Target: corrinoid adenosyltransferase from Chloroflexota (the sequence may be one domain of it): MNLLIIFNLFCSQGEMPRVYTRSGDDGDTGLLYGGRISKSDLLTETYGTVDELVSTMGFARPISQSDKVKETLMKLQKQLFQIASELATLPENYSHLEKNLGLISGDWVEALEQIIDTFKAEVELPSAFIVPGASRASAVIDISRSICRRAERLVVELKNQNRLPNLEVLRYMNRLSDLLFVIARYEDKELPFELTTGG

Starting binder, a 76-residue minibinder: MMSIADLFLRLSNDGRSVLFGLLFNPDASEEEVEEALEQIDDEDDREIVLEIYERIKESGGDPFYYLYQFFALIFQ

Modelled complex:
């Protein structure tokens, strides 16, 4: 695959990015299309939590035993990066975001629902509470689910402060946590139920 | 010759907007790329966006990895 082969070519061509700029040493950070805000602002916390979600999905991908799970997680990581761009844009700069990138839509939420259905068709979901940890991959996917729920709470706070221009972001985060639950169960579908349910 | 990172840091917000649109949707036709570049009034910005885009396209890699690096540069 060109991705794996090309990575070394980027490094060898002198295309190494800067690692630091010192511009954030005073406790503020830049935004996607200009402006600076506190590193402790609700916007910064929210897109930082989405970035953390992307990272934990990246941890789950290489240890998953399923190509379907790996491909789905990569697709979700790319979608979440676009959501993060919406969260990292000040209202006065929103035109830059809308013009060339666009906003996520209800179609994205419907696509998540369709993906959920494809996984549910191949796994029996437990009727009891589960305790995560049957496998390393599913444990990380369940961590991702918890982070997704934390990001959703932060998105709700943005909405309550009238700082969430696109309510589809909230719907997406809510549905994504359902998908991550199902993916974790799918990852463990060849393992005994007792490893998560006790019976 | 400037690195892609150094070129990116010189872009205006208009240049960033066009570049991200192209990288998020890498299957754009040449006509669509030309239309996007016309949004940028500053000729230097336009040249920088085109240079970055061409280097990424010639690499054959997934633009997502470059997008991640650009966001990291902004959000430090």
């Amino acid at each position: 695959m060109n991705l794996l082969i090309i990575f070394n070519l980027f490094c060898s061509q002198g295309e190494m990015p800067r690692v630091y700029t010192r511009s954030g040493d005073d406790g503020d950070t830049g935004l996607l299309y200009g402006g600076r805000i506190s590193k402790s602002d609700l916007l910064t916390e929210t897109y930082g939590t989405v970035d953390e979600l992307v990272s934990t999905m990246g941890f789950a991908r290489p240890i998953s035993q399923s190509d379907k799970v790996k491909e789905t997680l990569m697709k979700l990581q790319k979608q979440l990066f676009q959501i993060a761009s919406e969260l990292a844009t000040l209202p006065e700069n929103y035109s830059h975001l809308e013009k060339n990138l666009g906003l996520i839509s209800g179609d994205w939420v419907e696509a998540l629902e369709q993906i959920i259905d494809t996984f549910k068709a191949e796994v029996e979901l437990p009727s009891a509470f589960i305790v995560p940890g049957a496998s390393r991959a599913s444990a990380v996917i369940d961590i991702s689910r918890s982070i997704c729920r934390r990001a959703e709470r932060l998105v709700v706070e943005l909405k309550n402060q009238n700082r969430l221009p696109n309510l589809e972001v909230l719907r997406y985060m809510n549905r994504l946590s359902d998908l991550l639950f199902v993916i974790a169960r799918y990852e463990d579908k060849e393992l005994p139920f007792e490893l998560t349910t006790g019976g | 010759m400037m690195s892609i990172a150094d070129l990116f840091l010189r872009l205006s917000n208009d240049g960033r907007s066009v570049l991200f649109g192209l990288l998020f949707n890498p299957d754009a036709s040449e006509e669509e790329v030309e239309e996007a570049l016309e949004q940028i009034d500053d000729e230097d910005d336009r040249e920088i966006v085109l240079e970055i885009y061409e280097r990424i396209k010639e690499s054959g890699g997934d633009p997502f990895y470059y997008l991640y690096q650009f966001f990291a540069l902004i959000f430090q």

Everything below, structures and outcomes alike, is a prediction model's view of the interface; none of it was measured in a lab.

### Arginine 55 to phenylalanine

Arg55 sat on the binder's fourth helix, where it formed a salt bridge with the target's Glu15. The change swapped a positive charge for a neutral aromatic ring.

The predicted effect was neutral, and the starting design stayed as the current lead. Phe55 found no steady partner on the target, and binder Gln76 also lost its bond to the backbone of target Val19. The likely reading is that this lone charge pair contributed little to the predicted binding.

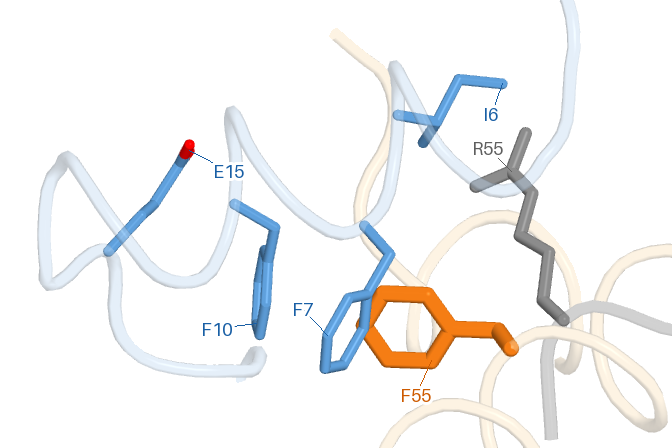
Close-up of arginine 55 to phenylalanine, with the old side chain in gray, the new one in orange and target residues, including Phe7, Phe10 and Glu15, in blue. Only one of the repeated predictions is pictured each time, with dashes for its possible hydrogen bonds; only those that persist from model to model count as bonds in the text.

### Phenylalanine 75 to threonine

Phe75 lay near the end of the fifth helix. Its ring packed against the target's Leu31, Tyr47 and Ala88, while its backbone hydrogen-bonded to target Thr29. Threonine is much smaller and partly polar.

Here the predicted effect was positive, and the threonine version became the current lead. Thr75 kept the backbone bond to Thr29 and the contact with Tyr47, but gave up Leu31 and Ala88. Nearby, binder Phe71 picked up Tyr47 and Phe20 picked up Phe81. A large ring was probably not needed at this spot.

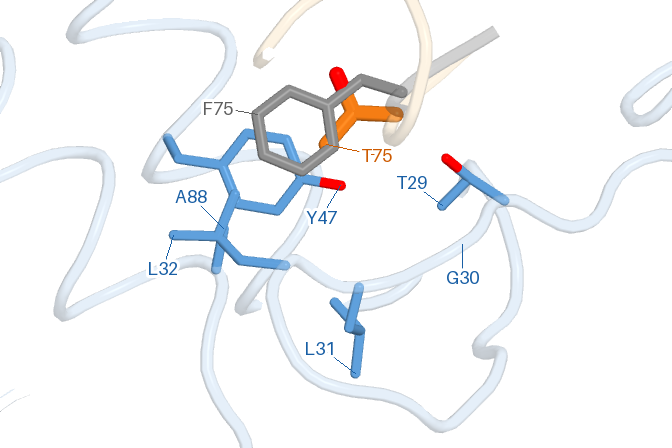
Close-up of phenylalanine 75 to threonine, with target residues Thr29, Leu31, Tyr47 and Ala88.

### Valine 18 to glutamate, with phenylalanine 64 to tryptophan

Val18, on the second helix, made only a glancing contact with target Asn100. Phe64, at the start of the fifth helix, packed against the target's Met74, Gln77, Lys78 and Phe81. This variant put a negative charge at the first position and a bulkier aromatic at the second.

The predicted effect was strongly negative, so the current lead was kept. Glu18 did gain a salt bridge with target Lys99, but Trp64 no longer reached Phe81, and binder Asn13, Asp14 and Arg16 each lost a contact. Tryptophan's extra size may have been awkward here, though the pair cannot be untangled.

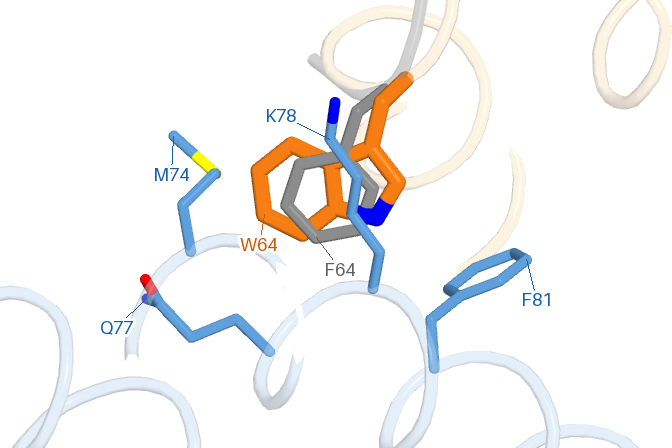
Close-up of phenylalanine 64 to tryptophan, with target residues Met74, Gln77, Lys78 and Phe81.

### Asparagine 13 to aspartate

Asn13, on the second helix, hydrogen-bonded through its side chain to the backbone of target Tyr33 and packed on Tyr33 and His96. Aspartate is nearly the same size but carries a negative charge.

This one came out neutral, and the current lead did not change. Asp13 still packed on Tyr33 and His96 but lost the hydrogen bond, and neighboring Arg16 dropped its contacts with target Leu32 and Tyr33. The similar shape of the two side chains probably preserved the packing.

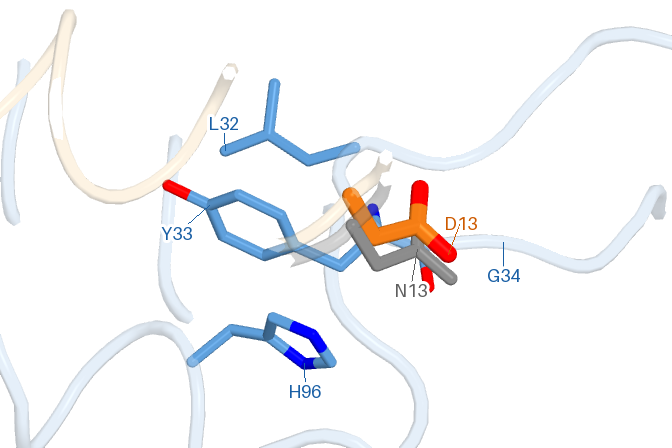
Close-up of asparagine 13 to aspartate, with target residues Leu32, Tyr33 and His96.

### Phenylalanine 64 to leucine, with tyrosine 68 to tryptophan

Both positions are on the fifth helix, one turn apart. Phe64 packed on target Met74, Gln77, Lys78 and Phe81, while Tyr68 offered a hydrogen bond to target Asp51. The variant trimmed the first side chain and enlarged the second.

A positive predicted effect followed, and this double change became the current lead. Leu64 kept only Gln77 and Lys78. Trp68, by contrast, packed on Asp51, Val54, Leu80, Phe81 and Ala84, and hydrogen-bonded to the backbone of Gln77. The larger aromatic surface at 68 plausibly helped, but the two changes were never tested apart.

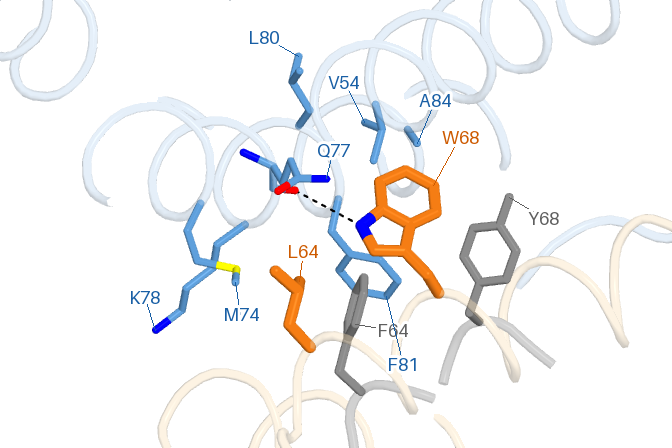
Close-up of tyrosine 68 to tryptophan and phenylalanine 64 to leucine, with target residues Val54, Gln77, Leu80, Phe81 and Ala84.

### Phenylalanine 24 to tyrosine

Phe24, at the second helix, packed on the target's Lys78, Phe81, Gln82, Leu101 and Trp108, and its backbone hydrogen-bonded to Lys78. Tyrosine keeps the ring and adds a hydroxyl.

The predicted effect was neutral, leaving the current lead in place. Tyr24 gained a side-chain hydrogen bond to the backbone of Lys78 and kept Lys78, Phe81 and Leu101, but lost Gln82 and Trp108. Keeping an aromatic ring probably kept most of what mattered.

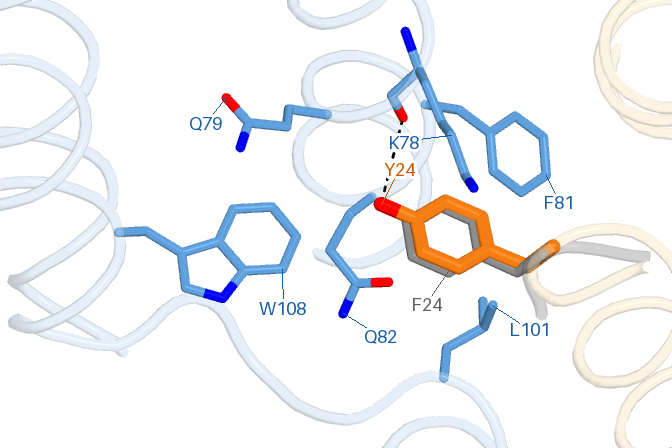
Close-up of phenylalanine 24 to tyrosine, with target residues Lys78, Phe81, Gln82, Leu101 and Trp108.

### Phenylalanine 24 to glutamine

The same position was changed again, this time from the same aromatic ring to a flexible, polar side chain.

The predicted effect was strongly negative, and the current lead stood. Gln24 hydrogen-bonded to target Gln82 and Asn100 and still touched Phe81 and Leu101, but the contacts with Lys78 and Trp108 were gone. Binder Arg16 and Gln39 lost contacts too. New polar bonds apparently did not make up for a missing ring in a largely greasy pocket.

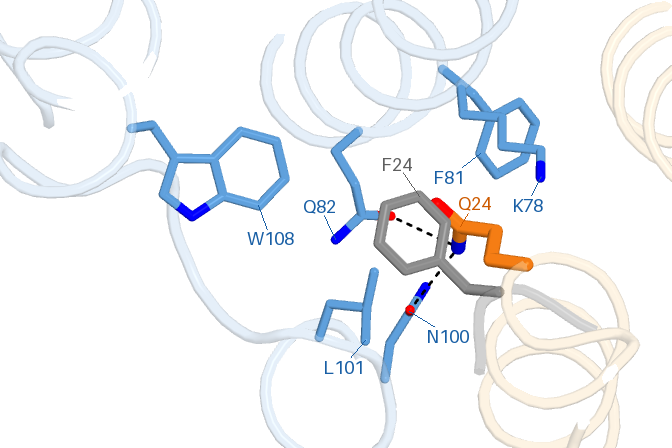
Close-up of phenylalanine 24 to glutamine, with target residues Phe81, Gln82, Asn100, Leu101 and Trp108.

### Arginine 16 to lysine

Arg16, on the second helix, hydrogen-bonded to the backbone of target Leu32 and packed on Tyr33. Lysine preserves the positive charge with a different head group.

No real predicted effect appeared either way, so the current lead remained. Lys16 merely grazed Tyr33 and no longer bonded to Leu32. The arginine's contacts were probably worth little on their own.

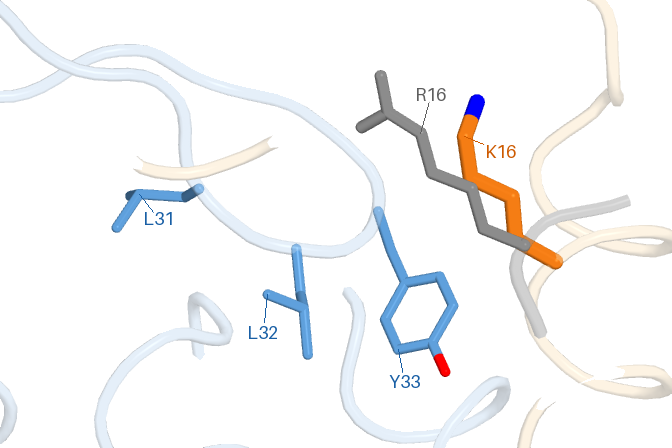
Close-up of arginine 16 to lysine, with target residues Leu31, Leu32 and Tyr33.

### Aspartate 6 to methionine, with phenylalanine 20 to tryptophan

Asp6, on the first helix, had no steady contact with the target in the current lead. Phe20, on the second helix, packed on target Leu32, Tyr33, Phe81 and Leu101. The variant made both side chains larger and more greasy.

The predicted effect was negative, and the current lead held. Met6 still touched nothing steadily, while Trp20 kept Leu32, Tyr33 and Phe81 but lost Leu101. Tryptophan may be too large for Phe20's place, although the paired change leaves that uncertain.

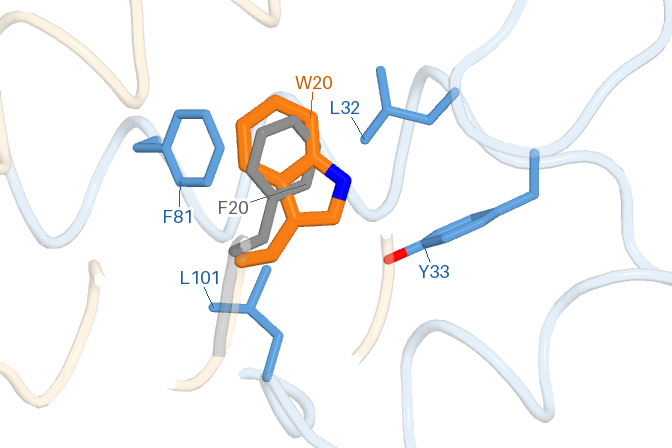
Close-up of phenylalanine 20 to tryptophan, with target residues Leu32, Tyr33, Phe81 and Leu101.

### Arginine 16 to serine, with glutamine 39 to arginine

Arg16 still had its bond to the Leu32 backbone and its packing on Tyr33. Gln39, on the third helix, hydrogen-bonded to target Asn100. One site lost its charge and length; the other gained both.

The result was predicted to be neutral, with no new lead. Ser16 only brushed Tyr33, while Arg39 kept the bond to Asn100. Both side chains are polar at 39, which likely explains the retained bond.

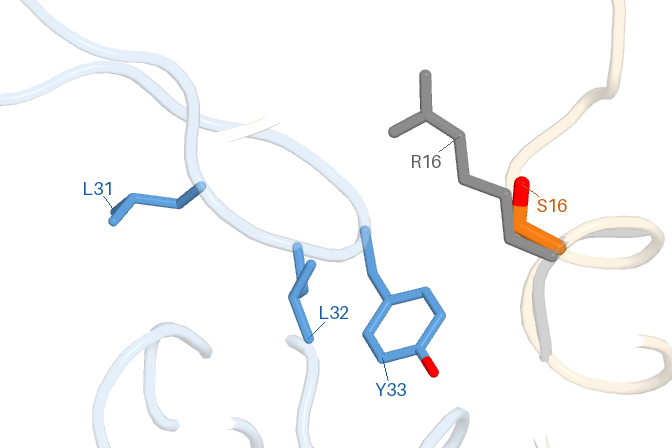
Close-up of arginine 16 to serine, with target residues Leu31, Leu32 and Tyr33.

### Aspartate 6 to serine, with leucine 67 to valine

Asp6 again had no steady partner. Leu67, on the fifth helix, packed on target Phe81, and valine is a slightly smaller version of it.

The predicted effect was negative, and the current lead was retained. Val67 still touched Phe81, but binder Phe20 lost Tyr33 and Phe71 lost Leu32. The shorter side chain at 67 may have filled its space less well, though the two changes came together.

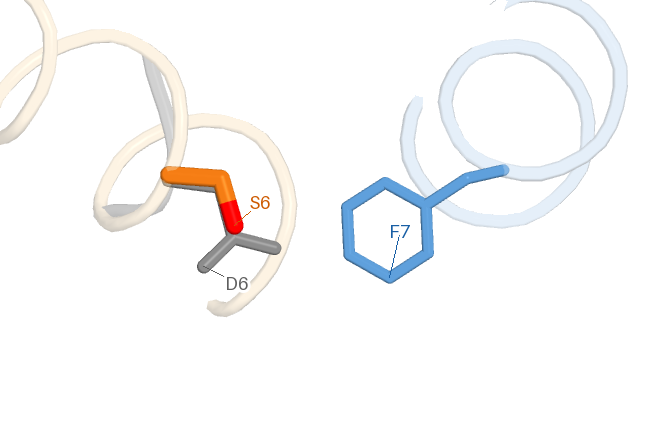
Close-up of aspartate 6 to serine, with the old binder laid onto the new pose and target residue Phe7 drawn.

### Aspartate 6 to glutamate, with glutamine 76 to glutamate

Asp6 was contact-free, and Gln76, at the binder's C-terminal end, only skimmed target Gly24, Asp28, Thr29 and Lys39. The variant lengthened one acid and introduced another.

Its predicted effect was neutral, and the current lead carried on. Glu6 stayed without a partner, while Glu76 formed a hydrogen bond to target Thr21. One added polar contact at this edge seemingly counted for little.

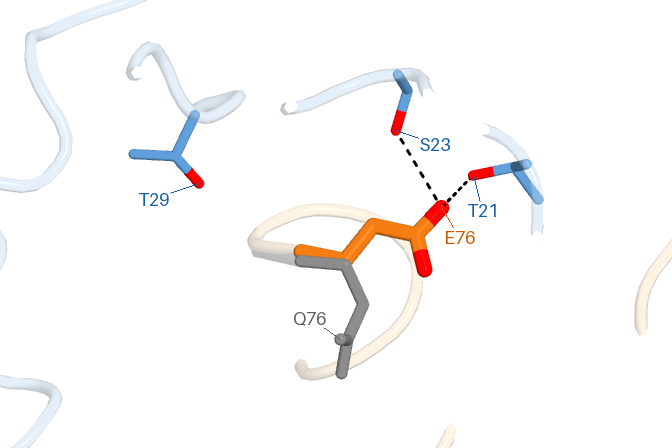
Close-up of glutamine 76 to glutamate, with target residues Thr21, Ser23 and Thr29.

### Methionine 1 to glycine

Met1, in the loop at the start of the chain, had no steady contact. Glycine removed its side chain altogether.

The variant was predicted to be neutral, so nothing was carried forward. Gly1 lightly touched target Glu15, and the backbone of binder Gln76 gained a bond to Lys39. With no contact to lose, little change was to be expected.

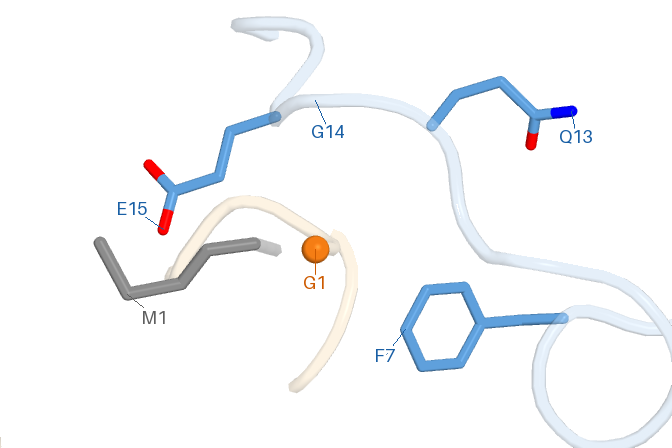
Close-up of methionine 1 to glycine, with target residues Phe7, Gln13, Gly14 and Glu15.

### Glycine 61 to isoleucine

Gly61 sat in the loop before the fifth helix, away from the target. Isoleucine added a sizable greasy side chain.

The predicted effect was neutral, and the current lead was unchanged. Ile61 made no steady contact itself, though its neighbors Asp62 and Tyr65 both gained packing on target Met74. Those additions did not register as a benefit, and the contacts do not say why.

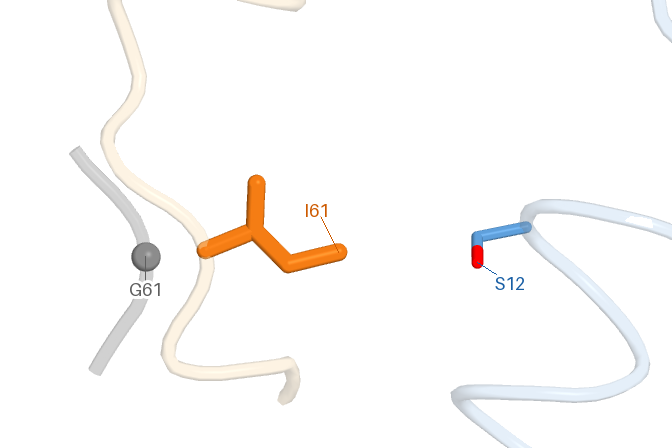
Close-up of glycine 61 to isoleucine, with target residue Ser12.

### Isoleucine 74 to valine, with glutamine 76 to histidine

Ile74, on the fifth helix, packed on target Leu31 and Leu32. Gln76 still only skimmed its neighbors.

Once more the predicted effect was neutral, and the current lead stayed put. Val74 kept Leu32 but lost Leu31, His76 made the same faint contacts as before, and binder Phe71 lost Leu32. Valine is similarly greasy, which probably softened the loss.

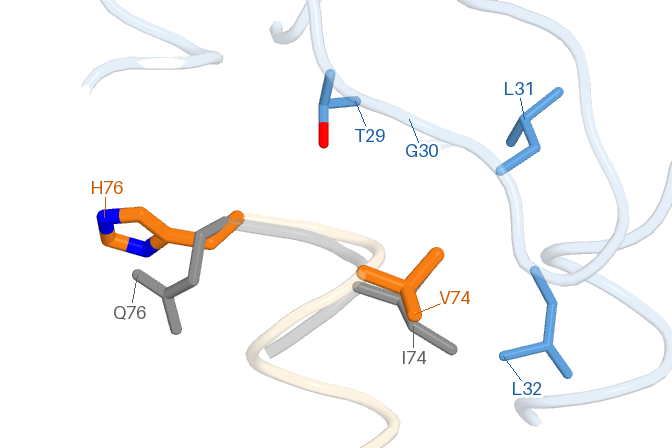
Close-up of glutamine 76 to histidine and isoleucine 74 to valine, with target residues Thr29, Leu31 and Leu32.

### Leucine 64 to threonine, with phenylalanine 71 to methionine

Leu64 packed on target Gln77 and Lys78. Phe71, further along the same helix, packed on Leu32, Tyr47, Phe81, Ala84 and Ala88. The variant made 64 more polar and replaced the ring at 71 with a flexible chain.

The predicted effect was neutral, with the current lead kept. Thr64 held only Lys78; Met71 kept Leu32, Phe81 and Ala84, gained Ser85, and lost Tyr47 and Ala88. Methionine is also large and greasy, so it likely covered much of the same surface.

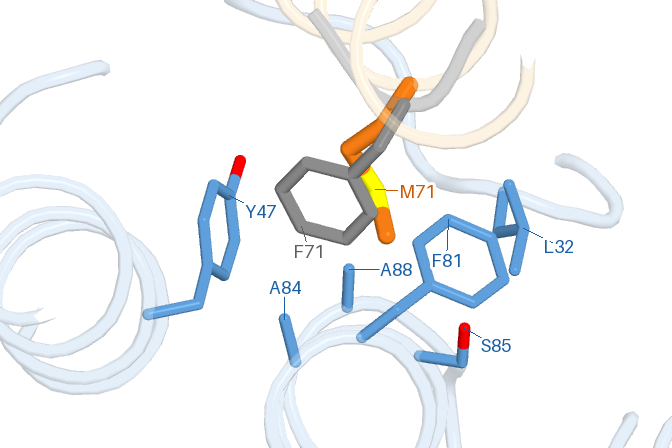
Close-up of phenylalanine 71 to methionine, with target residues Leu32, Tyr47, Phe81, Ala84 and Ala88.

### Serine 3 to phenylalanine, with valine 18 to glutamine

Ser3, near the start of the chain, barely met target Met16, and Val18 barely met Asn100. The variant added a ring at one and a polar side chain at the other.

The predicted effect was negative, and the current lead survived. Phe3 packed on target Gly14, Glu15 and Pro17, and binder Ile4 and Ala5 gained contacts there as well. Gln18 stayed marginal, and Gln39 lost its bond to Asn100. The added contacts do not explain the decline.

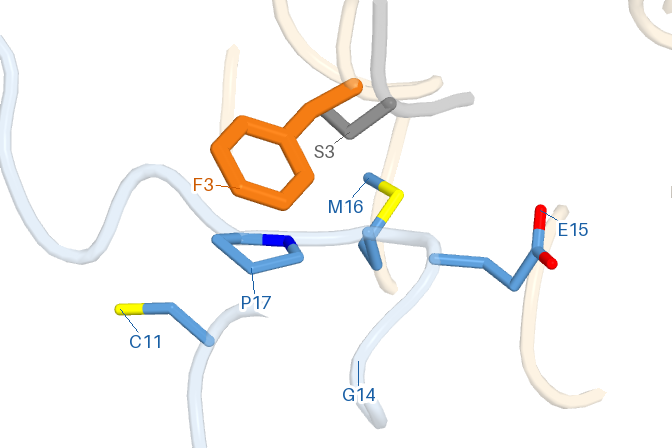
Close-up of serine 3 to phenylalanine, with target residues Gly14, Glu15, Met16 and Pro17.

### The overall best

The best design carried three changes from the start: phenylalanine 64 to leucine, tyrosine 68 to tryptophan and phenylalanine 75 to threonine. Its predicted effect relative to the starting design was strongly positive.

Final binder: MMSIADLFLRLSNDGRSVLFGLLFNPDASEEEVEEALEQIDDEDDREIVLEIYERIKESGGDPLYYLWQFFALITQ

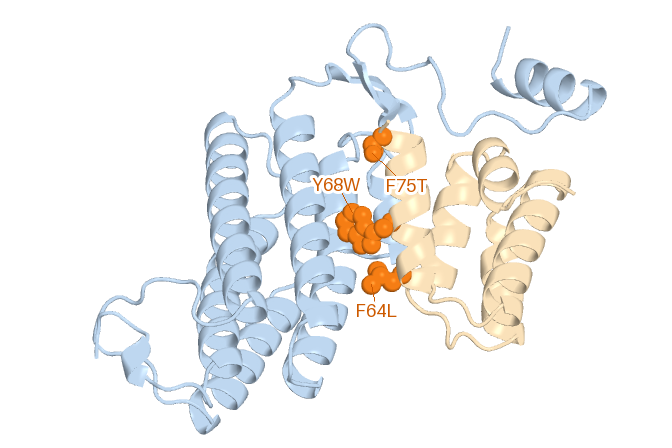
The whole final complex, with the target in pale blue, the binder in pale orange and the side chains that differ from the start as orange spheres.

### What this target wants from a binder

The predictions favor a greasy core built from the binder's second and fifth helices around target Phe81. Position 24 has the clearest lesson: an aromatic ring suits it, since tyrosine held level while glutamine fell sharply. Phenylalanine at 20 and leucine at 67 look worth keeping, though the evidence against their replacements came from paired changes. Position 71 accepted either phenylalanine or methionine, and 74 accepted isoleucine or valine, so large or medium greasy side chains seem to serve there.

At 68, tryptophan is favored, with the caveat that it arrived together with leucine 64. Position 64 itself tolerated leucine or threonine, while tryptophan appeared only in a poor pairing. At 75, small threonine was preferred to phenylalanine, so more bulk is not always better.

Around the rim, polar side chains suit target Tyr33, His96 and Asn100, but single bonds there looked expendable: 13 and 16 tolerated substitution, and 39 took arginine. The predictions advise against giving up the ring at 24 for polar bonds, and against counting new contacts as gains in themselves. Both variants that changed valine 18 fared poorly, but each carried a second change, so caution there is only a suggestion.